Substitutions in a minibinder against a Kitasatospora SCP2 domain-containing protein

A phenylalanine on a strand, grouped with small and aliphatic residues beside a helix bearing charged side chains, marked the site on this target, an SCP2 domain-containing protein from Kitasatospora. Every structure and outcome here was computed, and nothing about binding was measured.

Target sequence, possibly one domain of the protein: MNYTLLAEASAKLIHNPGIQARAVLNAVYVDVDPEDDRTVKISFGPGQRPGETGVDFTLLDARKAPLDTLAGNVRNGDGITGYAKKALFEVIDVWYKPVA

Starting binder, 94 residues: SLMEALGASAEELRARIAAYGKNGALMVRDLIRERAGSAAEERRLLERVKAELLRLRRERRARRGSRYGPFFEDDDYDDDEVPFLTYVEIRRLL

The predicted pose of the binder on its target:
């Protein structure tokens, strides 16, 4: 499994005028809100079993120190980048809660 | 609700999260299998859980506004997505 290519493909799928995403090595760094200095890091690596890919979401503070991690896992195949995108938007709601 | 679909109380979920640590997707997969007594029941439980995930997604999108609207997918969830996304929802509820 080429995790660098997964990160590059995922960054392209996620990146949009409203959400900045860039790939660095095996990870995607996502700036969800221009008024928020935290970053979501999506890391690709070995999964829990052979034939699986681990997709970890880490909330980073302004200094890039980890605040929280949510570990995902997905079967290898054509759906990994789609999984990362769908999961990101759910994770954003955990970490970037709207004001009541 | 998602807890009703899973057949688990908030107290049970907190205990399972503590026991599984970072492996919340695995915790959900194990919970679904424990509640299902057959492959047919597991499929029905997954569909109930998927329906709850979709309902919650639609509620969040209605509240969040159009900022992320073009990125949202309306497609159903895949079986591979369910354990992690369910775990994310549990974290939000607890």
């Amino acid at each position: 499994m080429n995790y660098t290519l997964l990160a590059e493909a995922s960054a392209k799928l996620i990146h949009n005028p409203g959400i900045q995403a860039r790939a660095v090595l095996n990870a995607v760094y996502v700036d969800v809100d221009p008024e928020d200095d935290r970053t979501v890091k999506i890391s690709f690596g070995p999964g829990q079993r052979p034939g699986e890919t681990g997709v970890d979401f880490t909330l980073l503070d302004a200094r890039k120190a980890p605040l929280d991690t949510l570990a995902g896992n997905v079967r290898n195949g054509d759906g990994i980048t789609g999984y990362a995108k769908k999961a990101l938007f759910e994770v954003i709601d955990v970490w970037y809660k709207p004001v009541a | 609700s998602l807890m009703e679909a899973l057949g688990a109380s908030a107290e049970e979920l907190r205990a399972r999260i503590a026991a599984y640590g970072k492996n919340g997707a695995l915790m959900v997969r194990d919970l679904i299998r424990e509640r299902a007594g057959s492959a047919a029941e597991e499929r029905r439980l997954l569909e109930r859980v998927k329906a709850e995930l979709l309902r919650l997604r639609r509620e969040r999108r209605a509240r969040r506004g159009s900022r992320y609207g073009p990125f949202f997918e309306d497609d159903d969830y895949d079986d591979d997505e369910v354990p992690f996304l369910t775990y994310v929802e549990i974290r939000r509820l607890l």

In the starting model, binder F84 lay against target F57 and its neighbours. The binder's fourth and fifth helices and the long loop between them met the target helix carrying K86, F89, E90, D93 and V94. Each step made substitutions in the incumbent, the best binder so far.

Step 1 combined Y77H in the loop with R92H in the fifth helix. The tyrosine had hydrogen-bonded to target E90, and the arginine had rested on target V94. Predicted affinity decreased sharply, and the binder could not be placed reliably. The shorter histidines may have fallen short of those partners, though neither was tested alone.

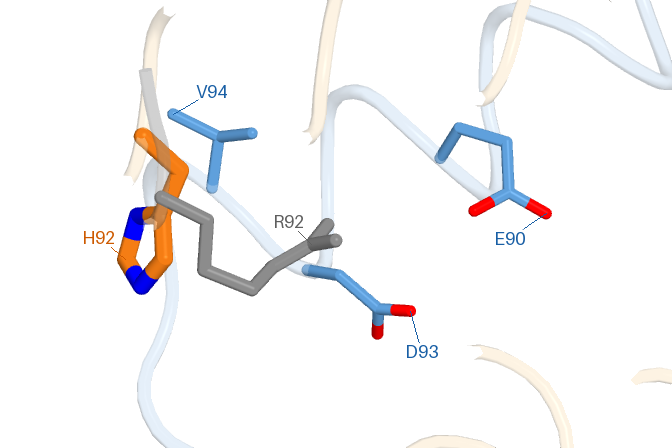
R92H near target E90, D93 and V94, with the old side chain gray, the new one orange and target residues blue. Dashes in these pictures mark polar contacts in a single prediction; a bond that most other predictions lack is treated as absent in the text.

Step 2 made L26N in the third helix, where leucine had grazed target Q48. It was predicted to be tolerated, with affinity about unchanged, and was not kept. The asparagine and binder N23 both hydrogen-bonded to target Q48, perhaps only replacing bonds to water.

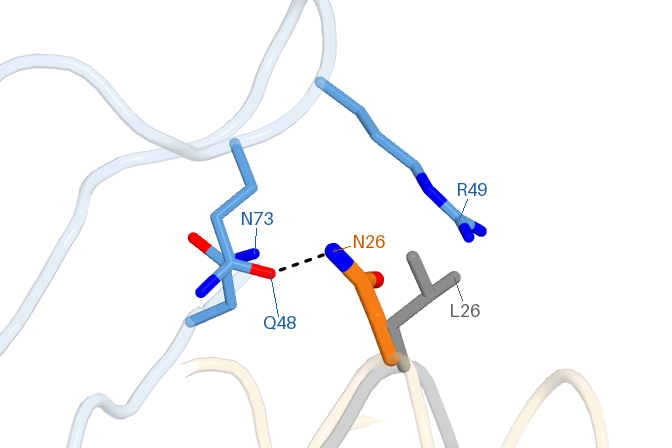
L26N beside target Q48, R49 and N73.

Step 3 paired E73R, at a loop position without a steady partner, with F84V, whose original ring had contacted target F57, L70, A71, G72, A87 and V91. The pair was predicted to be severely damaging. No dependable pose emerged, plausibly because valine was too small for that hydrophobic patch, although the charge reversal may have contributed.

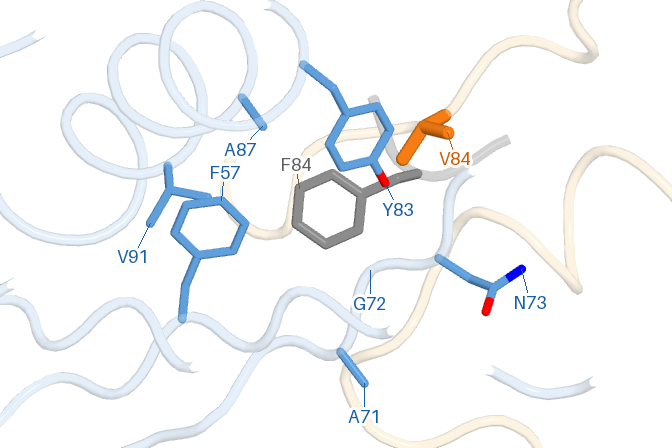
F84V among target F57, A71, G72, A87 and V91.

Step 4 introduced V88K in the fifth helix, replacing a valine seated against target E90, V91 and V94. A large decrease in predicted affinity followed, and the binding mode became uncertain. Burying a charge beside the target's valines was probably too costly, even with a glutamate nearby.

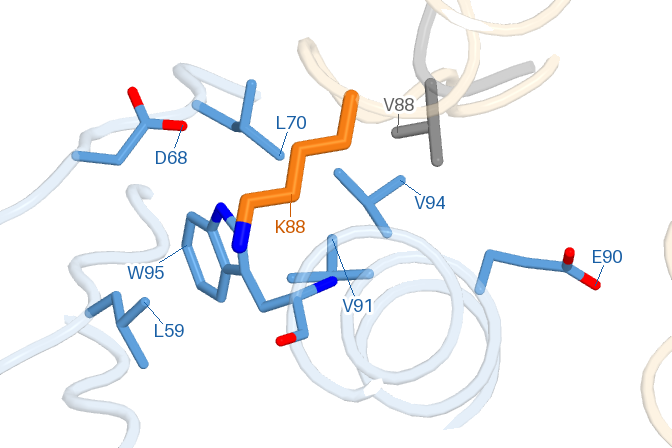
V88K facing target L70, E90, V91 and V94.

Step 5 brought together R60Y, R64Y, F71Y and V88L. Both fourth-helix arginines had formed salt bridges with target D93, and R60 also with target E90; F71 had touched target N16, and V88 the target helix. Predicted affinity increased, and this became the incumbent. Y60 and Y64 lay against target P98, Y71 met target F89, and L88 kept the valine's partners while reaching target L70. Aromatic rings suit proline and leucine fills more space, so either effect could have helped.

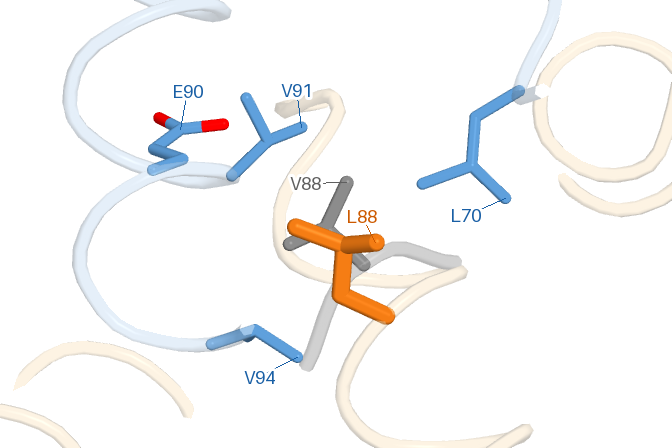
V88L with target L70, E90, V91 and V94.

Step 6 tried D30Q and F72Q. The third-helix aspartate had paired with target R49, and the loop phenylalanine had covered target K85 and F89. Predicted affinity decreased greatly, with no trustworthy placement of the binder. Glutamine offered neither the charge nor the ring, and either loss might have been responsible.

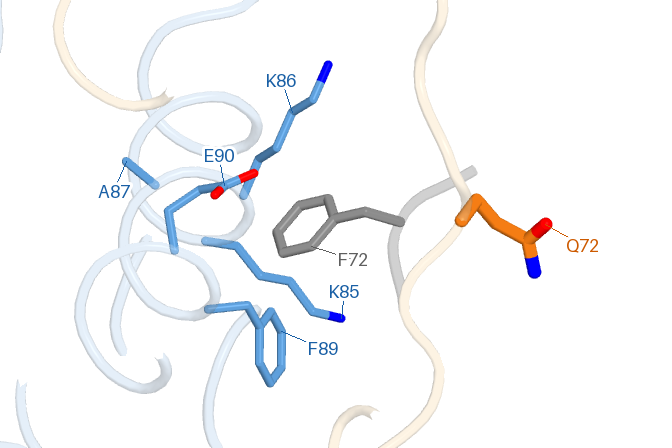
F72Q near target K85, K86 and F89.

Step 7 made D76E in the loop and L85Y in the fifth helix. D76 had shared a backbone hydrogen bond with target K86, while L85 had leaned on target E90. The combination was predicted to be advantageous and was carried forward. In a shifted pose, E76 only brushed target K86, while Y85 spanned target E90 and V94 and made a backbone hydrogen bond to the former. The broader ring may have covered the helix better.

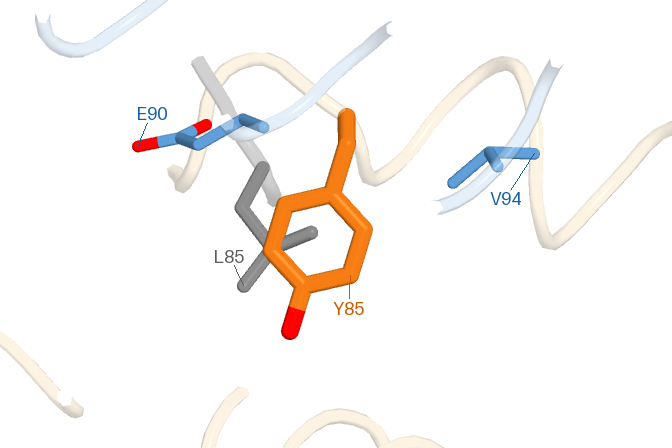
L85Y beside target E90 and V94.

Step 8 combined G24W, L26H, F84I and Y85N. G24 and L26 had skimmed target L70 and Q48 respectively, F84 had occupied the hydrophobic patch, and Y85 had covered target E90 and V94. The set was predicted to be highly damaging. W24 reached target A71 and H26 target Q48 and R49, but I84 lost target A71 and G72, and N85 made only a hydrogen bond to target E90. Lost aromatic packing probably outweighed the gains.

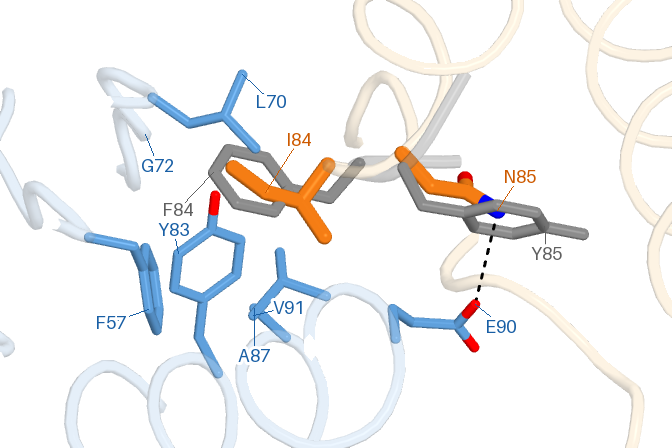
F84I and Y85N with target F57, L70, A87, E90 and V91.

Step 9 introduced K22P, L26N and F72Y. Loop residue K22 had paired with target D56 and touched target T69 and A71, L26 had grazed target Q48, and F72 had met target F89 and D93. Predicted affinity increased, so all three were kept. P22 gave up the salt bridge but retained a backbone hydrogen bond with target A71, Y72 lay across target K85, K86 and F89, and binder D74 paired with target K86. N26 still made little contact. A stiffer loop or a better seated ring could have explained the gain.

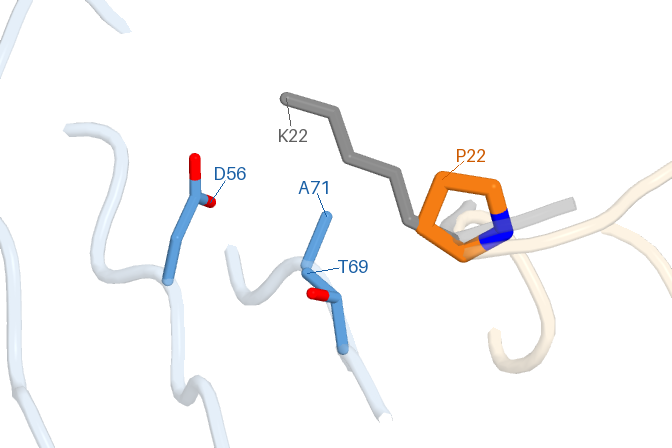
K22P next to target D56, T69 and A71.

Step 10 made P22R, Y60R, Y71F and Y72F. On the target, P22 had contacted T69 and A71; Y60 had met K97 and P98; Y71, N16 and G18; and Y72, K85, K86 and F89. Predicted affinity decreased. R22 and R60 formed salt bridges with target D56 and E90 respectively, but both phenylalanines largely disengaged. The new ion pairs apparently did not repay the lost packing.

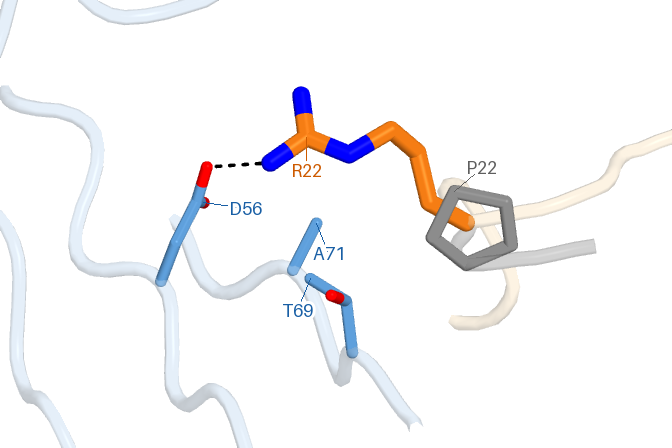
P22R next to target D56, T69 and A71.

Step 11 applied just Y60R and Y71F, replacing the tyrosines on target K97 and P98 and on target N16 and G18. Predicted affinity decreased steeply. The binder shifted, R60 paired with target E90 and D93, F71 scarcely reached target K85, and binder R67 lost its salt bridge to target D33. The tyrosines may have held the pose, but the contacts did not explain why this subset fared worse than the full set in step 10.

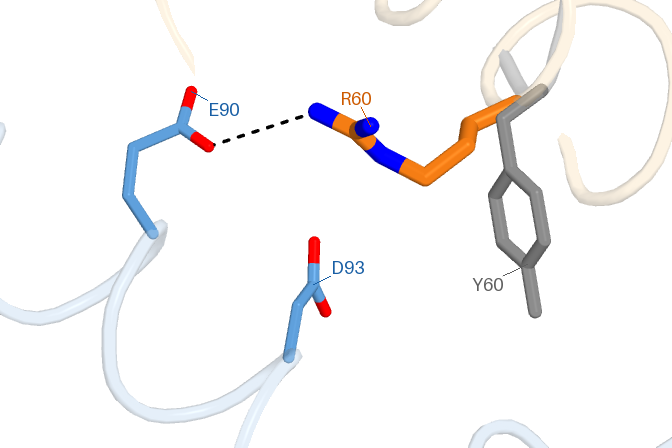
Y60R with target E90 and D93.

Step 12 made M3A in the first helix, where methionine had no lasting contact with the target. It was predicted to be strongly damaging, and no reliable complex was obtained. Interface contacts gave no explanation; the methionine may have supported the binder's own fold.

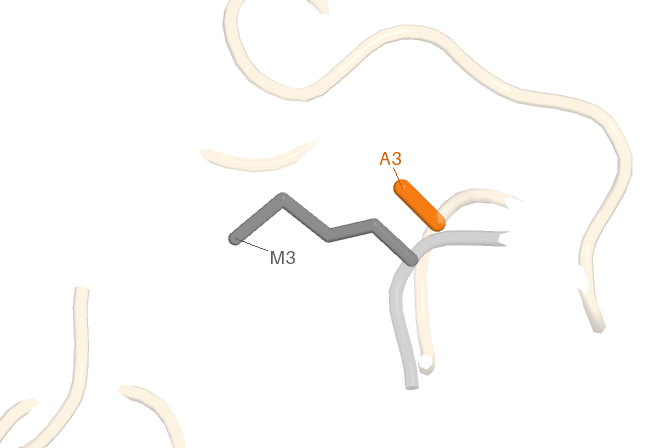
M3A, with no target residue close enough to draw.

Step 13 combined Y60R, Y64K, E76V and E89D. Both tyrosines had rested on target P98, E76 had made a backbone hydrogen bond to target K86, and binder E89 had brushed target V94 and K97. The result was a large decrease in predicted affinity. The pose moved, and although V76 kept the backbone bond, neither R60 nor K64 covered the proline, and D89 sat near the like-charged target E90. Lost packing and repulsion were both plausible causes.

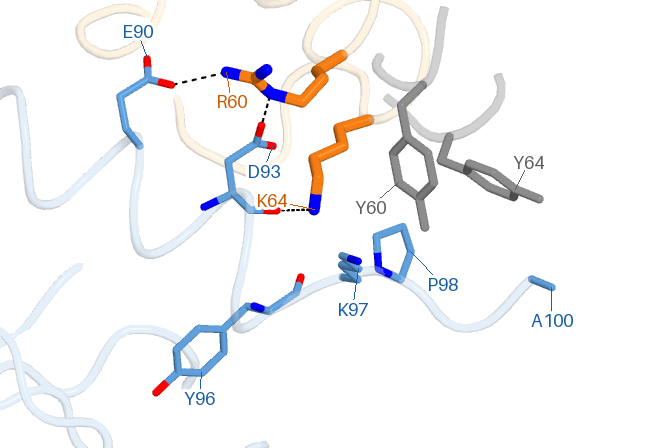
Y60R and Y64K near target E90, D93, K97 and P98.

Step 14 made A62E in the fourth helix, where alanine had no steady target partner. It was predicted to be advantageous and joined the incumbent. The glutamate also stayed clear of the target, while binder R92 gained contact with target V94. The effect was presumably indirect, perhaps through stabilising this arginine-rich helix.

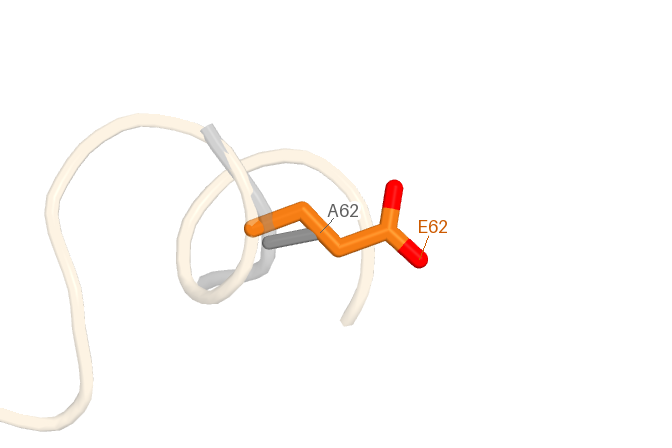
A62E, with no target residue close enough to draw.

Step 15 paired F84D with R91W. F84 had filled the patch around target F57, and R91, in the fifth helix, had formed a salt bridge with target D68. Predicted affinity decreased drastically, leaving no credible pose. A carboxylate among hydrophobic residues was a likely cause, possibly compounded by the missing ion pair.

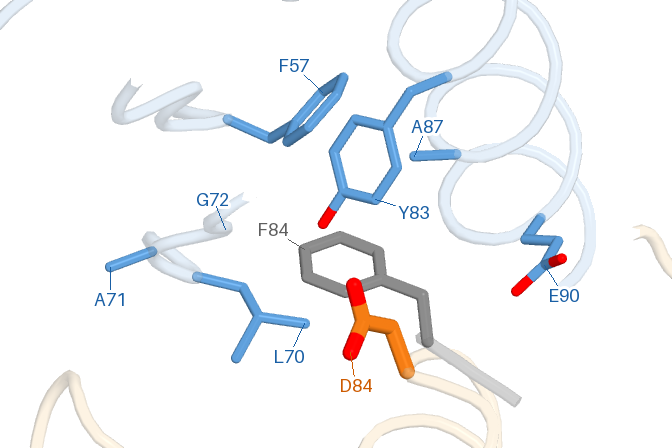
F84D among target F57, L70, A71, G72 and A87.

Step 16 introduced P22R, Y72P, F84L and Y85L. P22 had adjoined target T69 and A71, Y72 had touched target N16, K85 and F89, F84 had filled the patch, and Y85 had covered target E90 and V94. Together they were predicted to be very damaging. R22 paired with target D56, but P72 kept only target F89, L84 packed against just target F57 and G72, and L85 lost target V94. The smaller side chains probably left too much surface uncovered.

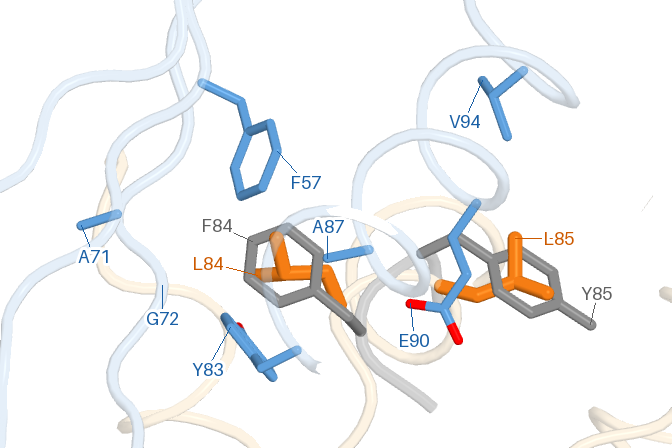
F84L and Y85L with target F57, G72, E90 and V94.

Step 17 tried R63F and E89Q. The fourth-helix arginine had lacked a steady partner, and the glutamate had lightly touched target V94 and K97. Predicted affinity decreased by a wide margin. F63 found no partner and Q89 only grazed target E90, yet the pose shifted, parting binder R57 from target D93 and binder Y60 from target P98. The substituted residues' own contacts did not account for this.

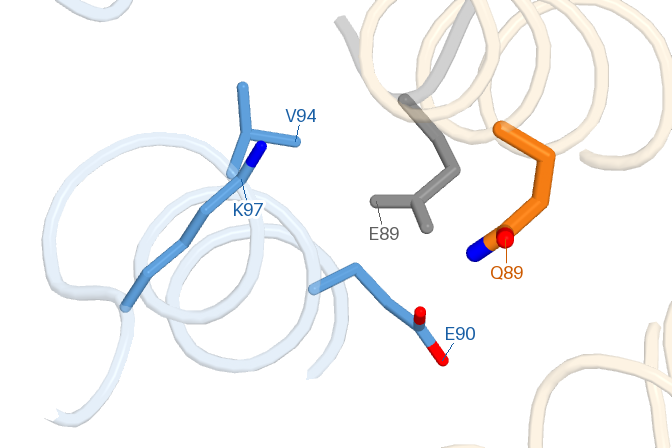
E89Q near target E90, V94 and K97.

Step 18 combined P22Y, R57K and E76W. P22 had lain against target T69 and A71, R57 in the fourth helix had paired with target D93, and E76 had made its backbone bond to target K86. The trio was predicted to be severely damaging. Y22 and W76 preserved the backbone bonds, and Y22 added contact with target L70, but K57 had no steady partner. Lysine's shorter reach may have mattered, as may the added bulk in the loops.

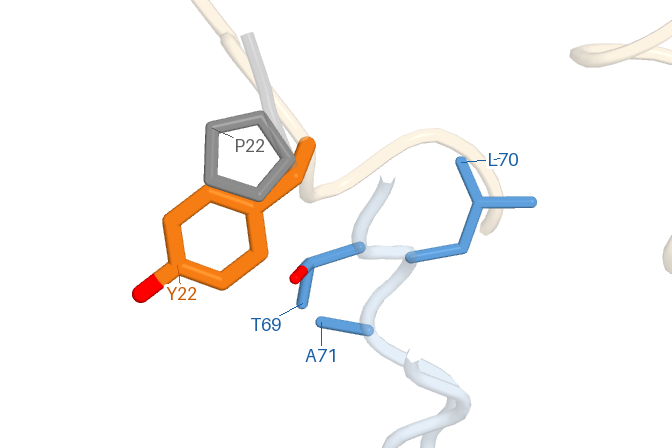
P22Y beside target T69, L70 and A71.

The best design was the incumbent from step 14, with predicted affinity far above that of the start and a confidently modelled interface. It carried K22P, L26N, R60Y, A62E, R64Y, F71Y, F72Y, D76E, L85Y and V88L.

Final binder: SLMEALGASAEELRARIAAYGPNGANMVRDLIRERAGSAAEERRLLERVKAELLRLRREYRERYGSRYGPYYEDDEYDDDEVPFYTYLEIRRLL

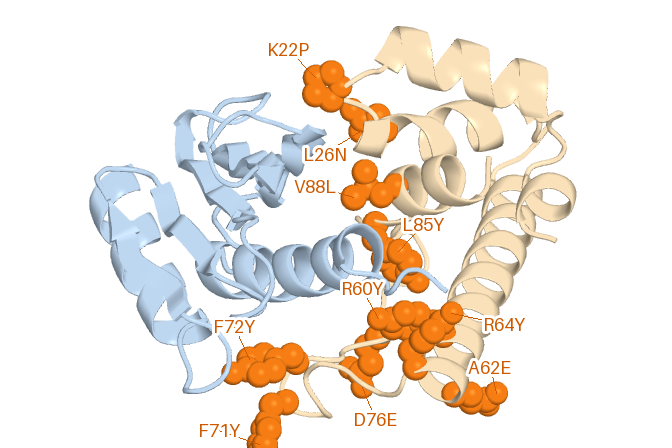
The final complex, with the target pale blue, the binder pale orange and side chains that differ from the start as orange spheres.

Against this target, the predictions favored a well-filled hydrophobic centre: phenylalanine at binder position 84 on the patch around target F57, leucine at 88 against target L70, V91, V94 and W95, and tyrosine at 85 over target E90 and V94. Around it they favored tyrosines at binder 60 and 64, near target P98, and at binder 72, on target K85 and F89. The favored design also held a backbone hydrogen bond from P22 to target A71, a hydrogen bond from Y77 to target E90, and salt bridges from binder R57, R67, D74 and R91 to target D93, D33, K86 and D68 respectively. Most of these preferences were inferred from grouped substitutions. The predictions disfavored charge in the hydrophobic centre, smaller side chains at binder 84, and trading aromatic packing for extra salt bridges. They also favored keeping binder M3, even though it lay away from the interface.